The target is a DUF11 domain-containing protein from Rathayibacter, possibly just one domain of it. The site is a largely hydrophobic patch of beta strands and neighbouring loops, which a 64-residue minibinder meets with a helix and a strand.

Target sequence: MPPCPPAALSRKPLAPPDGPVPRLELDVTVSHLPLTAAEGLRSDALVLVFWIHVRNGTRASLHDLHLLQDRFSDGSSDDLEYDTAPSTLVGRVERIAPGAGFVTAARYTVRPLTTPRTIVNSLDVRGTDADGAPISGHGQVQVAVRPDRTPSVLYPLVR

Starting binder: GVKVEYKGNKAYAKVESKEELAEAIVQLMDVFKDKKASLEFEYKGKTHVAEYNGKNQFFFKYFE

At the outset, the binder's first helix lies across target Leu33, Val49, Trp51 and Arg107, while its fifth strand runs along target Gly101 to Thr104. Each variant makes one change to the binder and is compared with the parent, the best design so far. All structures and outcomes are computed, and none has been confirmed by experiment.

Binder Leu21, in the first helix, packs against target Trp51. I need a binder at least as good as the parent, so does Leu21Phe clear that bar? No, it is predicted to fall far short. No reliable binding pose emerges, perhaps because a rigid ring cannot fit where leucine meets the tryptophan.

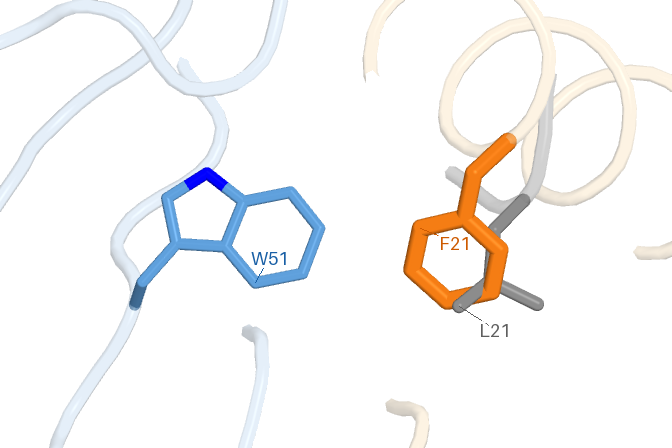
Leu21Phe beside target Trp51, with the old side chain gray, the new one orange and target residues blue. Dashes in these pictures mark polar contacts in a single prediction; the description keeps to bonds found in a majority of the models.

Binder Phe60, in the fifth strand, rests on target Trp51 and Val103. Would Phe60Asn count as an affinity-maturing change? No, it erodes predicted affinity. The binder's placement becomes uncertain, probably because a small polar amide cannot cover these hydrophobic residues as a ring does.

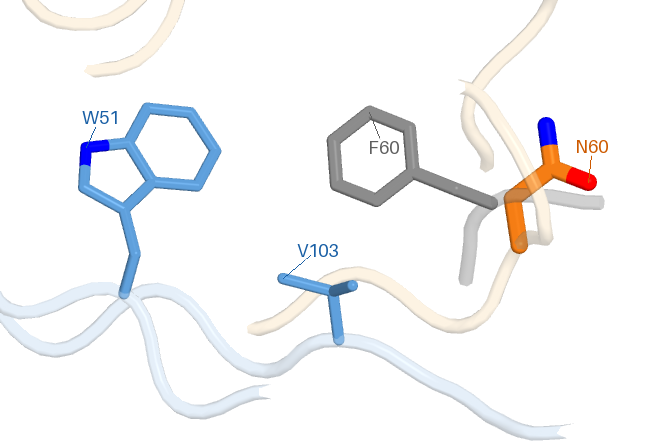
Phe60Asn, laid onto the parent's pose, with target Trp51 and Val103.

Binder Asn53 sits in a loop and makes no consistent contact with the target. What is the verdict on Asn53Tyr: tighter, looser or the same? Looser, by prediction, and without a dependable pose. The contacts do not explain this, though asparagine may suit a turn that tyrosine disturbs.

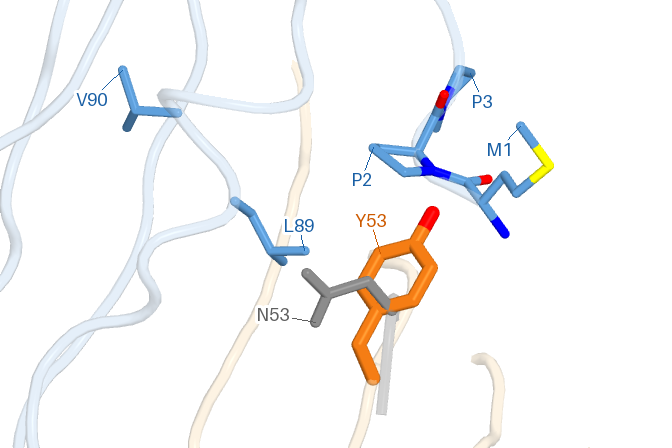
Asn53Tyr with target Met1, Pro2, Pro3, Leu89 and Val90.

Binder Glu23, in the first helix, leans on target Leu33. Is modelled binding lower or higher after Glu23Arg? Neither; it is essentially the same, and the parent stays. The pose shifts, but arginine still touches Leu33, suggesting that the side chain's carbon stem matters more here than its charge.

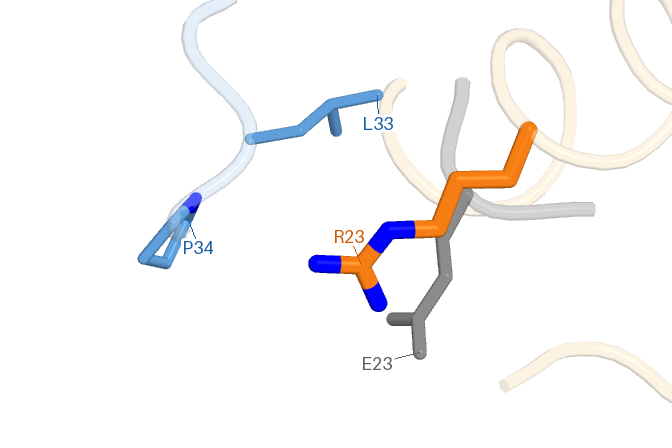
Glu23Arg with target Leu33 and Pro34.

Binder Val26, in the same helix, packs against target Leu33 and Arg107. Does Val26Tyr at least match the parent? No, its predicted binding is far weaker. It finds no convincing pose, and the likely trouble is bulk, since a large ring could hold the helix away from the target.

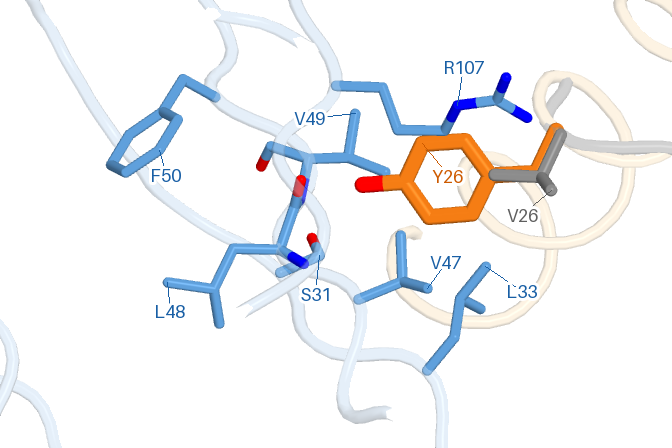
Val26Tyr, laid onto the parent's pose, with target Leu33, Val47, Val49 and Arg107.

Binder Lys18, near the start of that helix, only grazes target Ser31. Would Lys18Leu mature affinity? Yes, predicted affinity improves, and this variant becomes the parent. The pose adjusts and leucine packs on target Pro6 and Leu9, a nonpolar patch that probably suits it better than a charged lysine. Elsewhere, binder Asn56 gains a hydrogen bond to the backbone of target Arg107, and binder Gln57 reaches target Leu89.

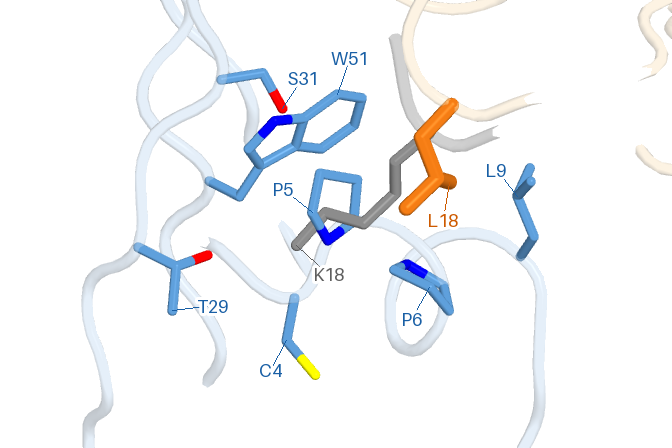
Lys18Leu with target Pro5, Pro6, Leu9, Ser31 and Trp51.

In the new parent, binder Val26 still touches target Leu33 and Arg107. Is binding tighter, looser or the same with Val26Leu? Much looser, as modelled, with no trustworthy pose. Leucine is just one carbon larger than valine, so this result and the tyrosine one together suggest very little spare room.

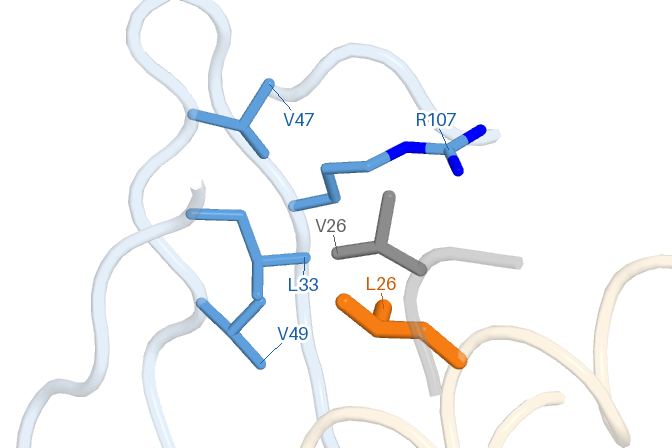
Val26Leu with target Leu33, Val47, Val49 and Arg107.

Binder Asn56, in a loop, touches target Thr84 and hydrogen-bonds to the backbone of target Arg107. Does Asn56Leu lower or raise predicted binding? It lowers it sharply, and the binder has no settled position. Leucine is similar in size but lacks the amide, which may be needed for hydrogen bonding or for the shape of the loop.

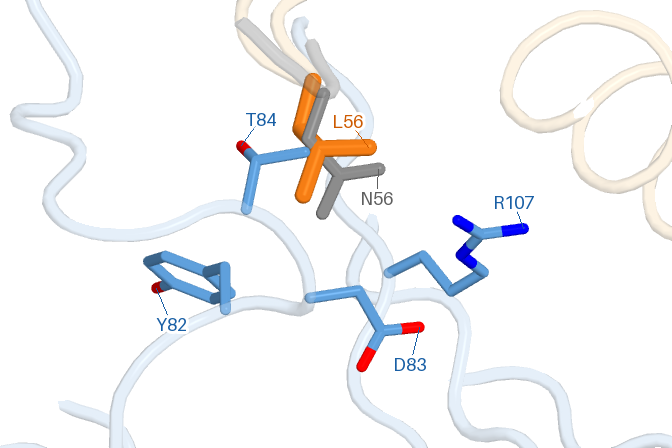
Asn56Leu, laid onto the parent's pose, with target Asp83, Thr84 and Arg107.

Binder Phe58, in the fifth strand, forms a backbone-to-backbone hydrogen bond with target Ala105. Is Phe58Tyr at least as good as the parent? No, it falls short in the prediction. The pose shifts, keeping the Ala105 bond and adding a backbone hydrogen bond to target Thr104. These contacts do not explain the loss; possibly the hydroxyl is unwelcome where the ring sits.

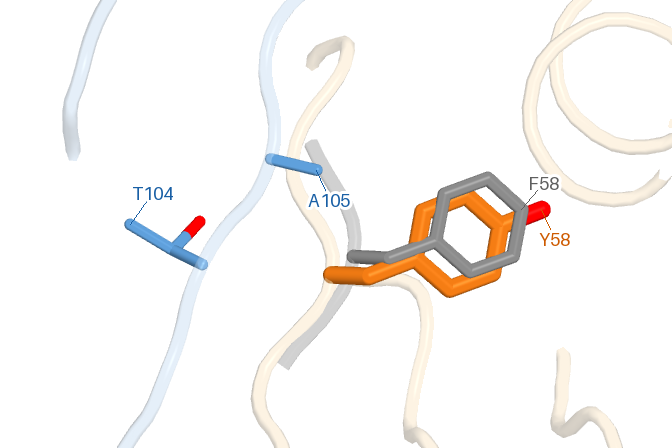
Phe58Tyr with target Thr104 and Ala105.

Binder Phe60 covers target Trp51 and Val103, and in this parent its backbone also pairs with that of Val103. Is Phe60Trp an affinity-maturing change? Yes, predicted affinity rises greatly, and the variant becomes the parent, carrying Lys18Leu with it. Tryptophan keeps the same partners, and its larger ring probably covers them more fully, which fits the earlier loss with asparagine. As the pose shifts, binder Lys55, Phe59 and Tyr62 gain contacts with target Thr84, Val93 and His53, respectively.

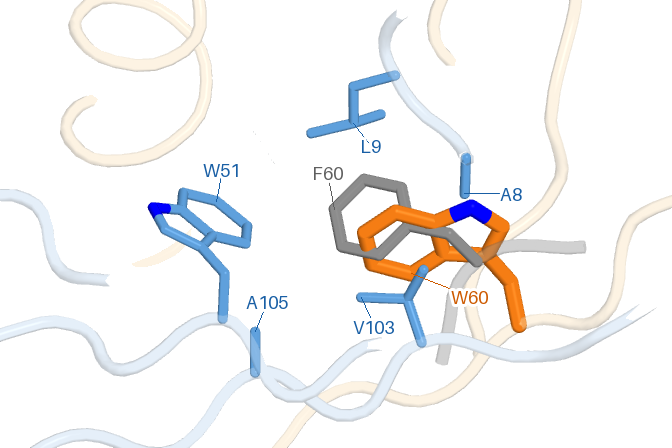
Phe60Trp with target Ala8, Leu9, Trp51, Val103 and Ala105.

Binder Phe58 still pairs with target Ala105 through its backbone. What is the verdict on Phe58His: tighter, looser or unchanged? Far looser, by prediction, with no reliable pose. Histidine could make the same backbone bond, so the cause presumably lies in the side chain. Both replacements make this ring more polar, which may disturb the packing that holds the strand in place.

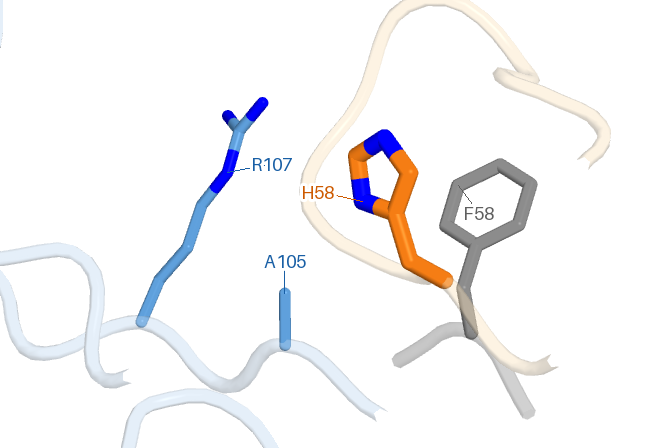
Phe58His with target Ala105 and Arg107.

Binder Lys61, in the same strand, lies against target Val93. Is computed binding lower or higher after Lys61Ile? Much lower, and the pose becomes uncertain. Isoleucine might seem a natural partner for valine, and the contacts offer no clear explanation, although its branched shape may fit worse than a flexible lysine.

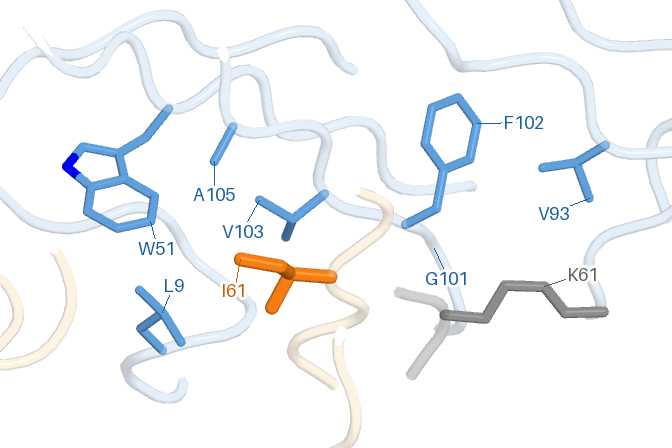
Lys61Ile, laid onto the parent's pose, with target Val93, Gly101, Phe102 and Val103.

Binder Gln57, also in that strand, hydrogen-bonds to the backbone of target Thr88 and Val90 and packs on target Leu89 and Ala106. Does Gln57Met clear the bar set by the parent? Yes, it roughly matches it in predicted binding, but is not carried forward. In a shifted pose, methionine gives up those contacts and pairs with target Ala105 through the backbone. Binder Asn56 and Phe58 gain packing, while binder Leu18, Glu19 and Tyr43 lose some, so the gains and losses may cancel.

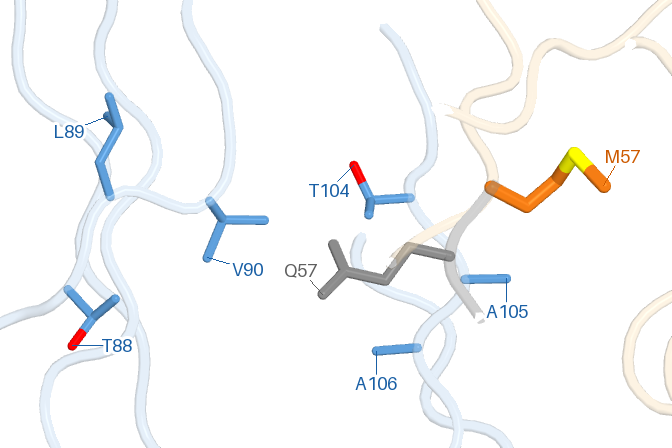
Gln57Met with target Thr88, Leu89, Val90, Ala105 and Ala106.

Binder Tyr62, further along the strand, hydrogen-bonds to target His53 and packs against it and target Ala100, Gly101 and Phe102. Its backbone pairs with Gly101. Would Tyr62Met mature affinity? No, it severely erodes predicted affinity. Methionine keeps the backbone bond but packs only on target Val103. Losing both the broad ring contact and the His53 bond is the likely cost, though their shares cannot be separated.

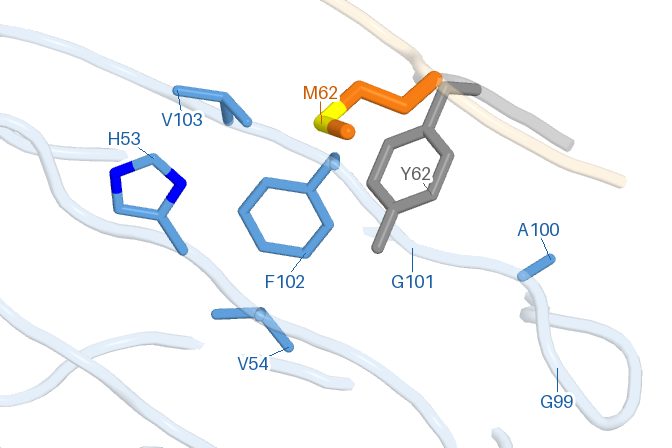
Tyr62Met with target His53, Ala100, Gly101, Phe102 and Val103.

Binder Phe41, in the third strand, touches target Leu9. Does Phe41Ser make binding tighter, looser or the same? Much looser, as modelled, and no dependable pose remains. Serine is probably too small and polar to cover Leu9, and removing the ring may also weaken the binder's own core.

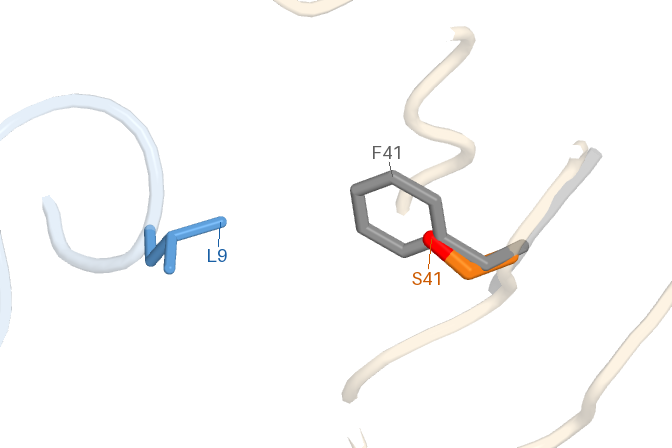
Phe41Ser, laid onto the parent's pose, with target Leu9.

Binder Lys55, in a loop, packs on target Thr84 and makes a backbone hydrogen bond to it. Is predicted binding lower or higher after Lys55Asn? Neither; it is about level, so the parent is kept. Asparagine packs on target Thr84 and Ala85 and hydrogen-bonds to the Ala85 backbone. Binder Gln57 trades its bond to target Thr88 for one to Thr104, while binder Asn56 and Phe59 lose some packing. This loop position seems to accept alternative polar contacts.

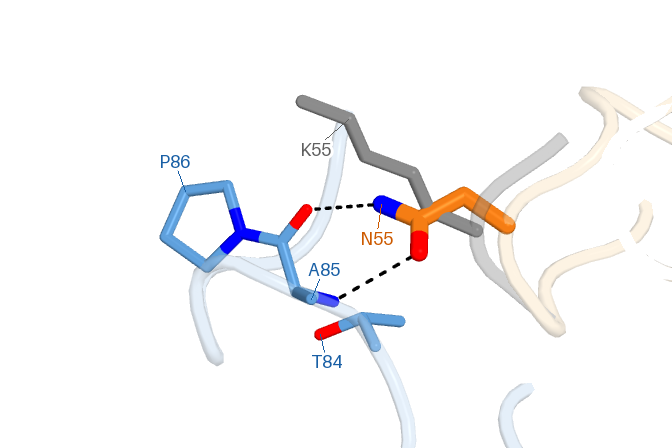
Lys55Asn with target Thr84, Ala85 and Pro86.

Binder Phe59, in the fifth strand, nestles among target Val90, Gly91, Val93 and Phe102. Is Phe59Tyr at least the parent's equal? No, it is predicted to fall far below it. Tyrosine keeps Val93 and Phe102 but loses Val90 and Gly91. Binder Gln57 also loses target Thr88 and Leu89, and binder Glu23 moves from target Leu33 to Leu35. The added hydroxyl probably crowds a nonpolar recess and unsettles the nearby contacts.

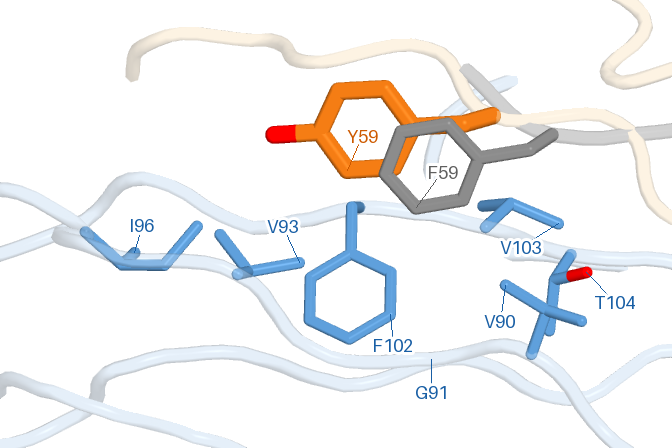
Phe59Tyr with target Val90, Gly91, Val93 and Phe102.

The best design overall is Lys18Leu/Phe60Trp, which has a confidently modelled interface and is predicted to bind far better than the starting binder.

Final binder: GVKVEYKGNKAYAKVESLEELAEAIVQLMDVFKDKKASLEFEYKGKTHVAEYNGKNQFFWKYFE

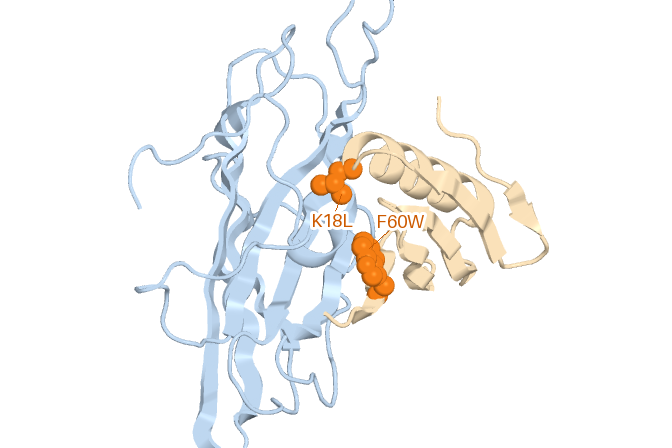
The final complex, with the target pale blue, the binder pale orange and the side chains changed from the start as orange spheres.

For this target, the predictions favor a binder strand that pairs with the backbone of target Gly101, Val103 and Ala105 and carries well-fitted aromatic side chains. On the binder, that means tryptophan at 60 over target Trp51 and Val103, tyrosine at 62 against target His53, and phenylalanine at 58 and 59. They also favor hydrophobic cover for target Leu9, supplied by binder Leu18 and Phe41, and a close-fitting helix with leucine at 21 and valine at 26. Binder Asn53, Asn56 and Lys61 are best kept, though the reasons are less clear. Binder Asp30 and Glu64 form modelled salt bridges with target Arg107 and Arg55, but their value is untested.

Binder positions 23, 55 and 57 each accept the one alternative tried with little predicted effect. The changes to avoid, on these predictions, are extra bulk at 21 or 26, a more polar ring at 58 or 59, and loss of the ring at 41, 60 or 62.